Interviewer: The target is peptidyl-prolyl cis-trans isomerase from Desulfofervidus auxilii.

Target sequence: MKVGANTMVEIEYTVTLDSGEVVEGGEQAARYSFIFETGQIFPALERKLKDLEPGDTTEVTLAPVEAFGEIKSELMKKVPLSEFPPGLEIEIGHMYRTVDSRGNPMYFSVKEKDEQEALLDFNHPLAGKTLHFKVLITNVRPATSEELAKASSRCMPNEGCSSCSGCE

Starting binder: QSSSSAAYRGLSLRQRMAIYRAQKAFLERGGDPSPYIYVEPVNESSFSDADAEELLREILAKYPDRRIRLN

This is the structural model for those sequences.
Amino acid sequence: MKVGANTMVEIEYTVTLDSGEVVEGGEQAARYSFIFETGQIFPALERKLKDLEPGDTTEVTLAPVEAFGEIKSELMKKVPLSEFPPGLEIEIGHMYRTVDSRGNPMYFSVKEKDEQEALLDFNHPLAGKTLHFKVLITNVRPATSEELAKASSRCMPNEGCSSCSGCE
Amino acid sequence: QSSSSAAYRGLSLRQRMAIYRAQKAFLERGGDPSPYIYVEPVNESSFSDADAEELLREILAKYPDRRIRLN
């Protein structure tokens, strides 16, 4: 079966940065499954996967705007260390989860810190990075009616699909 | 920039997409970080699909003193 509309696609992949750093995959298999054209992976990657079959391979390079986005300086914020919970070690390069007053999750990494403040970065960890994907199609099957319904329900019924990348 | 960053090297594509969706939703709400009420290191369990109100309720039940940091 070929990758296309209403298919569940399973892949093995490797992601490499321009530096040559392997961020996922390589010697250990990294696997992902998704319903084609439902916003579960990057559109630029999906375009390269269309019509491929199990056993087919491809390589895709995604610029930041096609991947996790450009770095936005407005997503960097200085915070006094006194604002953090007592006993929590704040370490440069580590990632943390917080929630806003409504319970919405947000993620940040620590870019810099001194004895008084930390510079928090709410950008995606791979923002500004070019991504080199090596992809193997391992399985393609028809998505079930339940899977398709679940993927469509990610777009709120009353909001339409404007916020869902699969509705474009 | 640091090649020694450990925080996001162990993340799967699914987890990276979850972070990306949270960032997009944050930006759609105006892109202004409100005072946080809970901070935890990211691990594999940090990517639950829990409803936003349910997540907030669970965190406030577990860490009631965190509300003080909203000011």

Designer: Every structure here is computed, and every effect comes from a model's assessment of the interface, not from measurement.

Interviewer: What is the predicted effect of the binder edits L11->F/L13->I/R66->G/R69->P on binding?

Designer: Strongly negative. The model cannot place the binder reliably. L13, in the first helix, originally rests against target Y13, Y32 and I41, while R66 touches target P85 and the other two contribute little contact. Isoleucine branches near the backbone and may fit differently, but no single edit can be blamed.

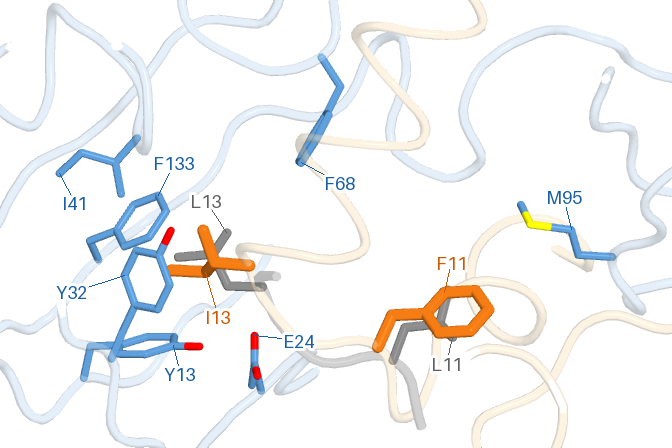
L13->I and L11->F near target Y13, E24, Y32 and I41, with old side chains gray, new ones orange and target residues blue. In every panel, a dashed line is a polar contact in that particular model; the discussion ignores those that don't recur across predictions.

Interviewer: Does R14->W/L56->I enhance predicted affinity over the working design?

Designer: No, it diminishes it. R14 only grazes target Y32, whereas tryptophan reaches a hydrophobic cluster including target Y13, I41, F42 and F133. Position 56 trades target R102 and G103 for V99. But the binder shifts, and its R16 loses a backbone hydrogen bond to target H124. Filling one pocket may cost the fit elsewhere.

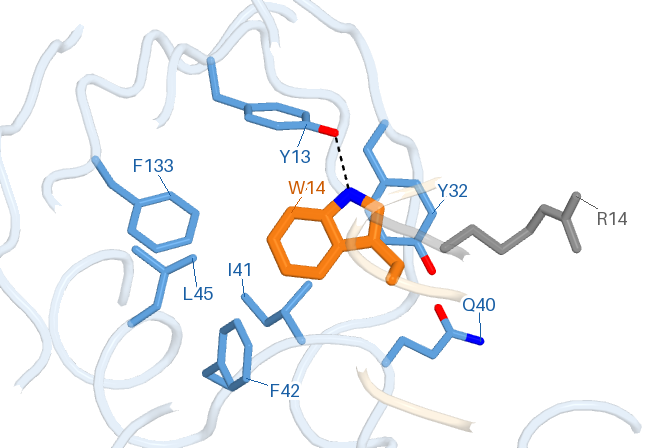
R14->W with target Y13, Y32, I41, F42 and F133.

Interviewer: Is A6->Q/I19->Y expected to keep, gain or lose binding?

Designer: It is likely to lose a great deal, and no dependable complex emerges. A6 has no lasting contact, but I19 sits against target M95, Y107 and H124. I suspect tyrosine is too bulky there.

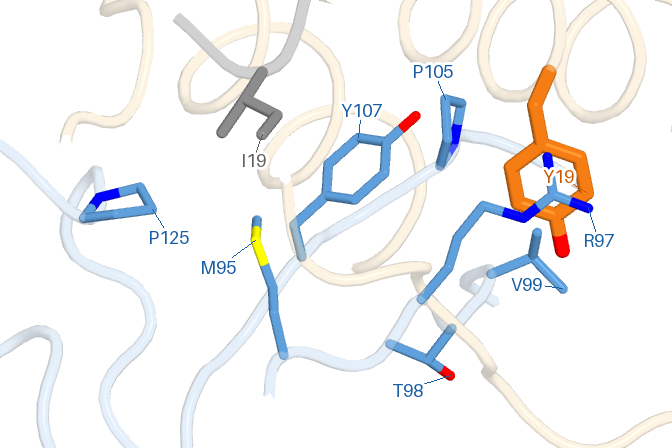
I19->Y laid onto the earlier pose, near target M95, R97 and Y107.

Interviewer: Does R9->Y/R29->Q/G31->V/V42->Y represent a predicted improvement?

Designer: No, a large regression, with the binder's placement uncertain. The edits remove salt bridges from R9 to target E21 and from R29 to target D100. They also enlarge V42, which pairs backbones with target M95 and nestles against Y96, R97 and Y107. G31 has no regular partner. Either lost charge or crowding could be responsible.

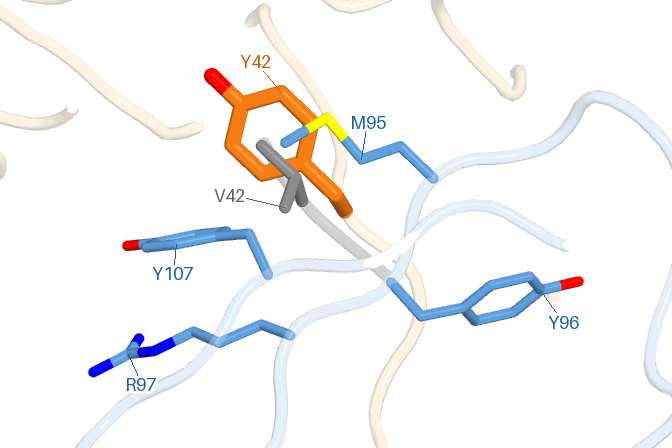
V42->Y with target M95, Y96, R97 and Y107.

Interviewer: Compared with the working design, does A7->D/Y8->F improve modelled binding?

Designer: No, it is on a par. In the opening loop, A7 leans on target H94 and Y8 on target P125, and their replacements make only glancing contacts. This edge seems tolerant, but neither edit is kept.

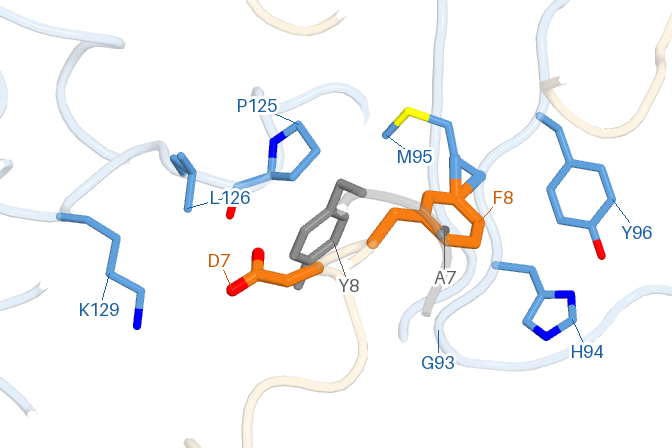
Y8->F and A7->D near target G93, H94, M95 and P125.

Interviewer: Any binding benefit from P41->I/A52->V?

Designer: None. It is a severe predicted liability, leaving no trustworthy arrangement. P41 lies against target L88 and Y96, and A52, in the second helix, against target G103 and N104. Losing proline's rigidity might loosen the loop, or valine might crowd a close approach.

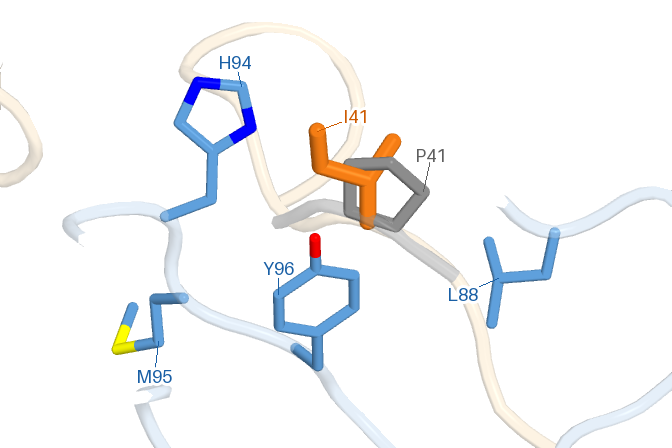
P41->I with target L88, H94, M95 and Y96.

Interviewer: What does R66->V/R69->F do to predicted binding?

Designer: The effect is strongly negative, and the model settles on no clear complex. In the binder's tail, R66 touches target P85, while R69 just brushes target E83 and P85. Such modest contacts don't explain so large a drop.

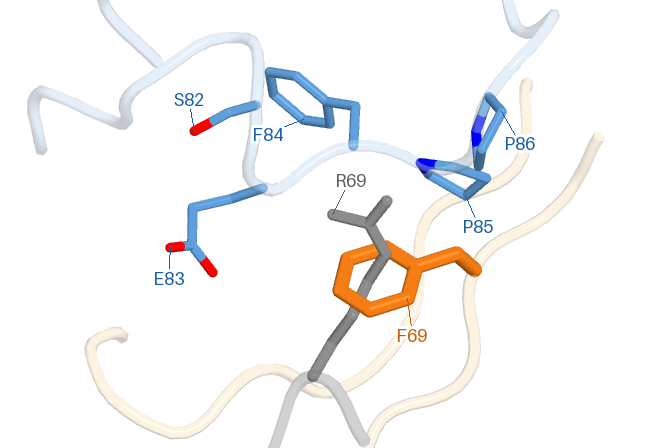
R69->F laid onto the earlier pose, near target E83, F84 and P85.

Interviewer: Does M17->L/F47->W show enhanced computed affinity?

Designer: No, it is greatly diminished, with no reliable docking. M17 reaches from the first helix to target I41, F42 and F68, and loop residue F47 meets target Y107. Both stay hydrophobic, so shape may matter: leucine is shorter and less flexible than methionine, and tryptophan is larger than phenylalanine.

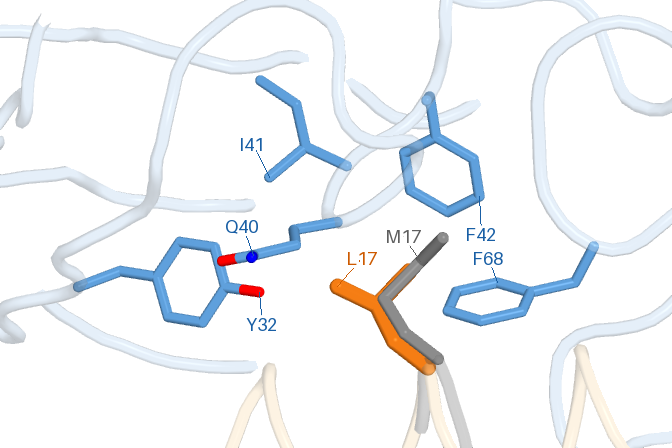
M17->L with target Y32, I41, F42 and F68.

Interviewer: Should S12->T/L13->I/M17->K/A52->Q keep, gain or lose binding?

Designer: It is predicted to lose binding. The binder shifts, positions 13 and 17 leave their hydrophobic partners, and R16 loses target F68 and H124. T12 has no lasting contact, and Q52 only skims the target. Lysine's charge plausibly suits the greasy site at 17 poorly, though the other edits may contribute.

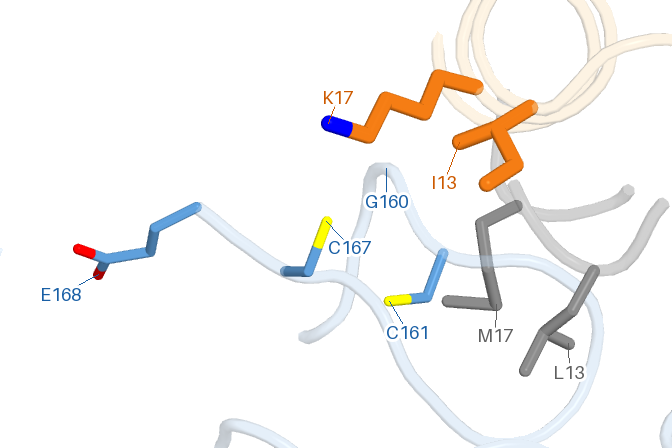
M17->K and L13->I, with the old binder laid onto the new pose, near target G160 and C161.

Interviewer: Is S12->G/Y20->E an improvement in the model?

Designer: No, a major regression, without a credible bound position. S12 makes little contact, but Y20 lies against target F68. Glutamate replaces an aromatic partner with a charge, and glycine may loosen the start of the helix.

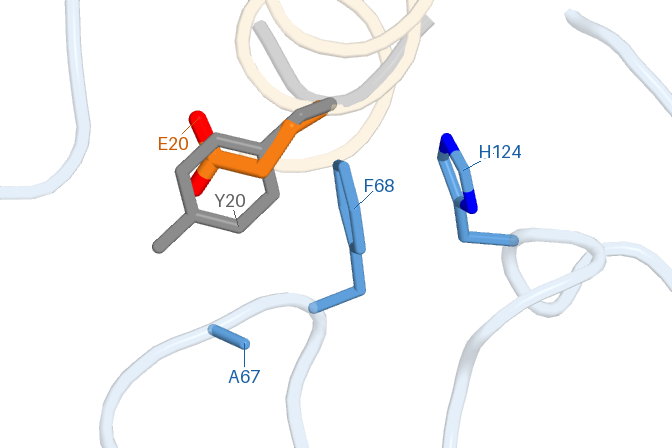
Y20->E with target A67, F68 and H124.

Interviewer: Does R16->L/L27->E bind better than the working design?

Designer: Yes, predicted binding improves, and this becomes the working design. Both sites are in the first helix. L16 keeps arginine's contacts with target F68, H124 and L126, including the backbone hydrogen bond, so the charge appears unnecessary. Position 27 goes from nonpolar contact with target K72 and L75 to a salt bridge with K72. Both changes make chemical sense, and either could supply the gain.

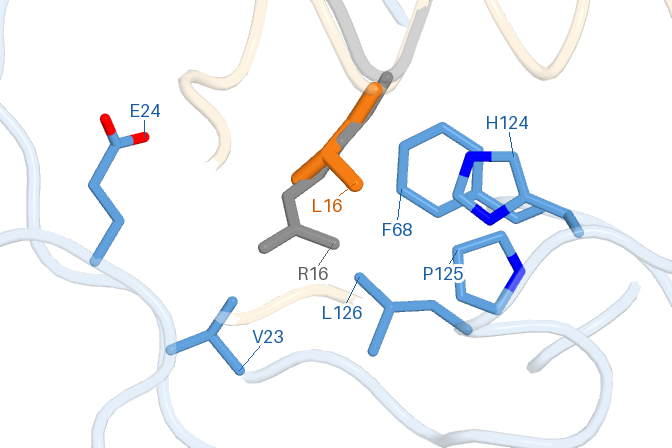
R16->L with target F68, H124, P125 and L126.

Interviewer: Any predicted benefit from P35->F/Y38->L?

Designer: No benefit, no harm, so the working design stays. In the middle loop, position 35 gives up a backbone hydrogen bond with target S101 and spreads over T98, V99, D100 and M106. Position 38 exchanges its backbone bond to target T98 for packing against R97 and T98. Neighboring binder residues form new hydrogen bonds, so the changes may cancel.

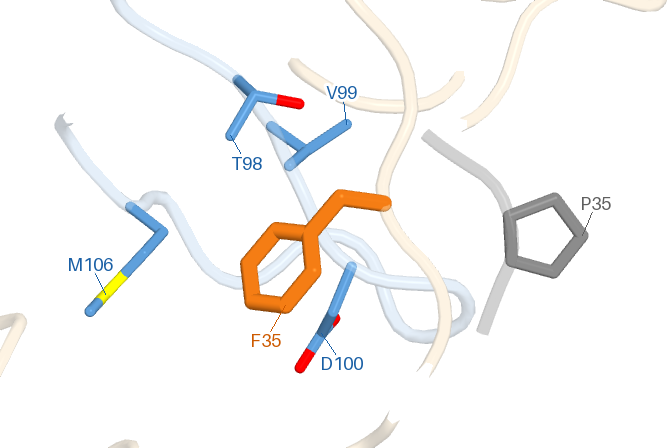
P35->F with target T98, V99, D100 and M106.

Interviewer: What is the computed effect of S4->E/I37->V/R66->Y/I68->L?

Designer: Neutral, and the edits are dropped. Position 37 lets go of target V99, which Y66 now touches after leaving target P85. L68 also leaves P85, and E4 finds no partner. Arginine at 66 therefore seems dispensable, at least in this combination.

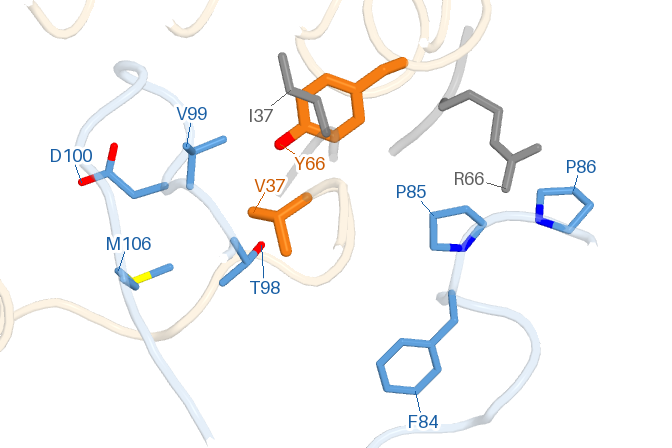
I37->V and R66->Y near target P85, T98 and V99.

Interviewer: Does S34->A/Y38->A enhance affinity?

Designer: Yes, the predicted affinity is enhanced, and both edits carry forward. These loop alanines hardly reach the target, and position 38 even loses its backbone hydrogen bond to target T98. The new contacts are in the first helix: M17 meets target Y32, R21 bonds to the backbone of target G39, and Q23 meets target N123. A less bulky loop may let that helix settle.

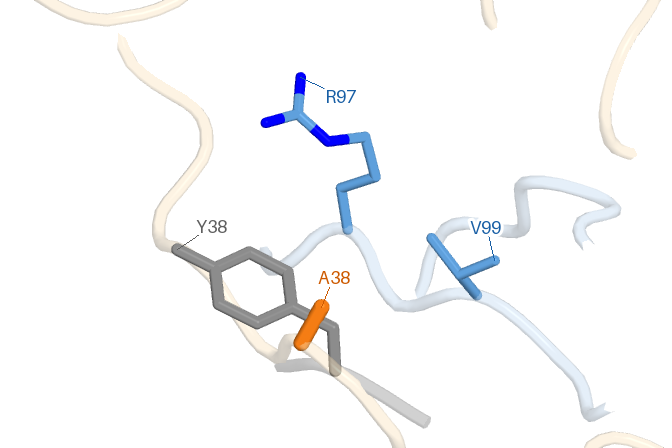
Y38->A beside target R97 and V99.

Interviewer: Is Q1->L/L13->M/R14->K/K62->R likely to keep, gain or lose binding?

Designer: It is expected to lose heavily, and the binder moves. M13 retains the backbone bond to target E24 but lacks leucine's contacts with target Y13 and F133. K14 leaves target Y32, R62 loses the hydrogen bond to target N104, and position 1 stays free. Even conservative swaps, taken together, can undo a fit.

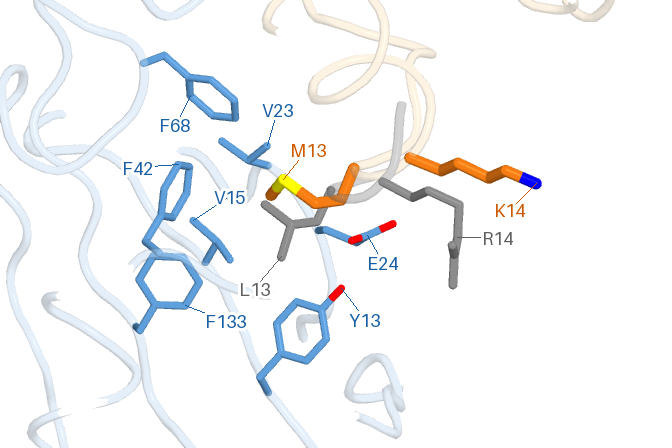
L13->M and R14->K near target Y13, E24 and F133.

Interviewer: Does Y20->R/L60->R represent an improvement?

Designer: No, a predicted regression. R20 still meets target F68 and adds F42 and a hydrogen bond to the backbone of A67, but loses H124 as the binder shifts. In the second helix, L60 rests on target R154, while R60 has no stable contact, perhaps because like charges repel.

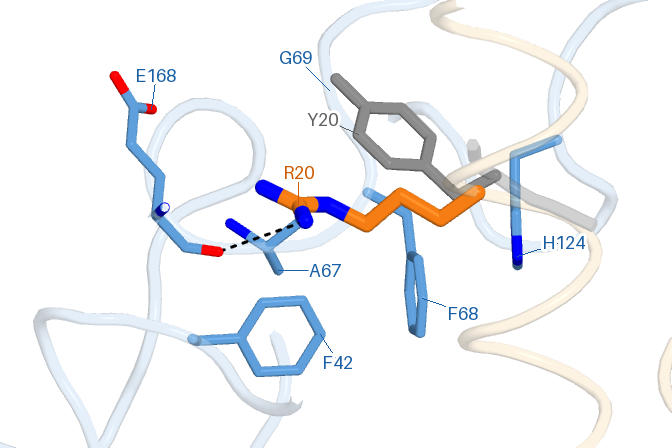
Y20->R with target F42, A67, F68 and H124.

Interviewer: Against the working design, does R14->E/A34->S/I37->V/N71->V improve binding?

Designer: No, modelled binding declines sharply. E14 keeps target Y32 and gains a salt bridge with R154, and V37 reaches target V99, while S34 makes no lasting contact. But the terminal N71 had touched target V65 and E66 and hydrogen-bonded to the backbone of A67, which valine's side chain cannot do. The binder shifts, and L13 loses target F133. The new salt bridge apparently cannot compensate.

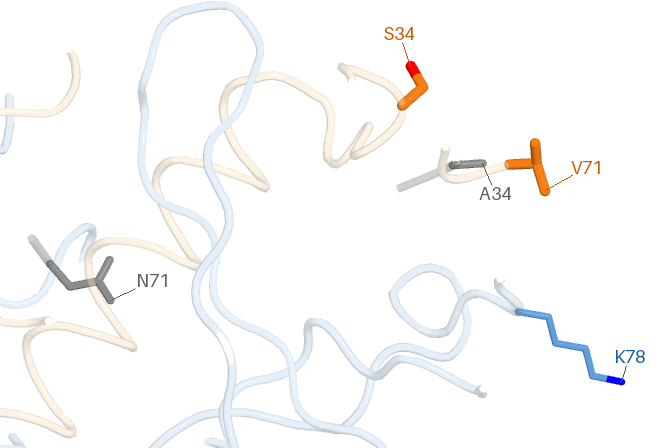
N71->V and A34->S, with the old binder laid onto the new pose, near target K78.

Interviewer: Any benefit from P35->I/Y36->F?

Designer: None, it is a predicted liability. Y36 occupies a hydrophobic pocket including target V79, F84, F108, L120 and F122. In the shifted complex, F36 lies outside it, against target T98, V99, D100 and M106, and position 35 loosens its contact with target S101. Proline may help aim the ring, or the hydroxyl may matter, although replacing P35 was tolerated in an earlier design.

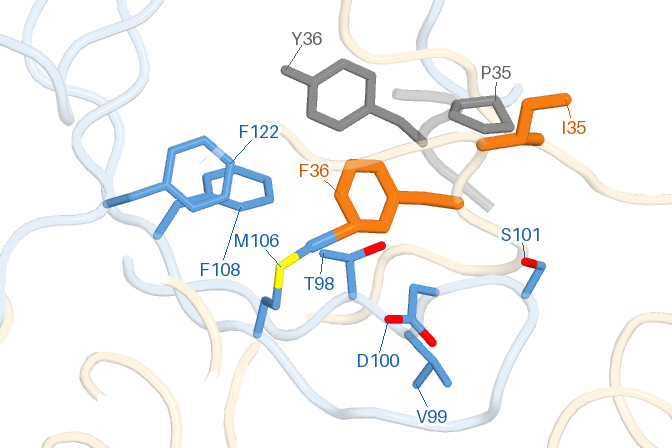
Y36->F and P35->I near target T98, S101, M106, F108 and F122.

Interviewer: What is the predicted effect of I19->L/V39->I/E44->P/S46->T?

Designer: Positive, and all of them are kept. In the middle loop, I39 retains target L88 and Y96 and also reaches F84, plausibly through its extra carbon. L19 holds target M95 and Y107 but releases H124. P44 and T46 make no steady contact, though proline could stiffen the loop. The credit cannot be divided.

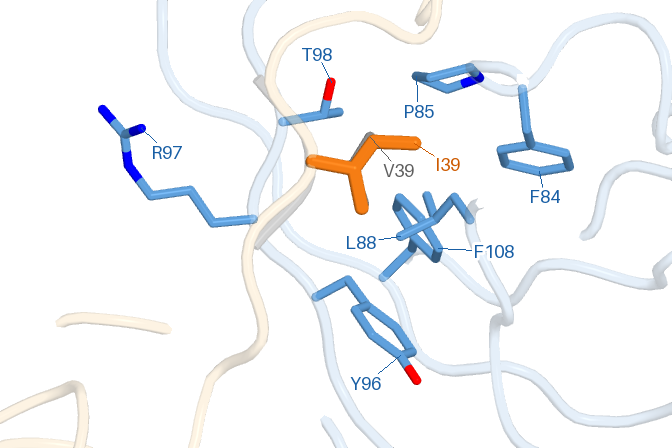
V39->I with target F84, L88 and Y96.

Interviewer: Which design comes out best overall?

Designer: This last one, carrying R16->L/L27->E, S34->A/Y38->A and I19->L/V39->I/E44->P/S46->T. Its interface is confidently modelled, and its predicted binding is far better than at the start.

Final binder: QSSSSAAYRGLSLRQLMALYRAQKAFEERGGDPAPYIAIEPVNPSTFSDADAEELLREILAKYPDRRIRLN

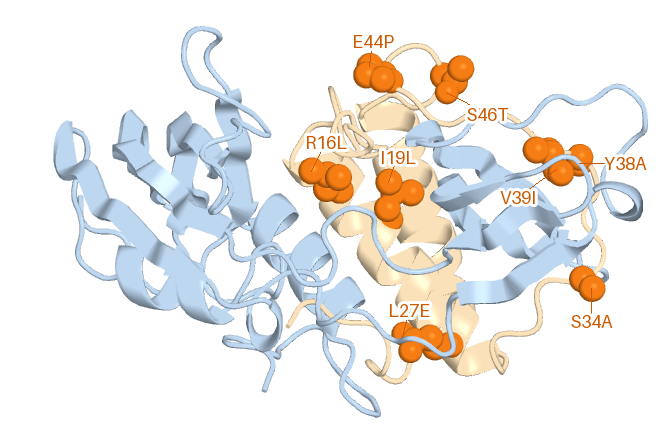
The whole final complex, with the target pale blue, the binder pale orange and side chains that differ from the start as orange spheres.

Interviewer: What does this target want from a binder?

Designer: The predictions favor a first helix with a well-fitted hydrophobic face. That means L13 against target Y13 and F133, L16, M17 and Y20 around target F68, a medium aliphatic residue at 19 against target M95 and Y107, and F26 against target L75, M106 and F122. Complementary charges flank it, with binder R9, E27 and R29 facing target E21, K72 and D100 respectively.

They also favor a middle loop that follows the target's strand, with binder E40 and V42 pairing backbones with target R97 and M95. Y36 and I39 supply aromatic and aliphatic contacts around target F84, while 34 and 38 can stay small. At the tail, polar N71 bonds to the backbone of target A67.

Most edits come in groups, so the cautions are inferences. The predictions disfavor charge at binder 17 or 20, large rings at 19 or 42, replacing L13, and a positive residue at 60 facing target R154. Above all, they disfavor local gains that move the first helix out of place.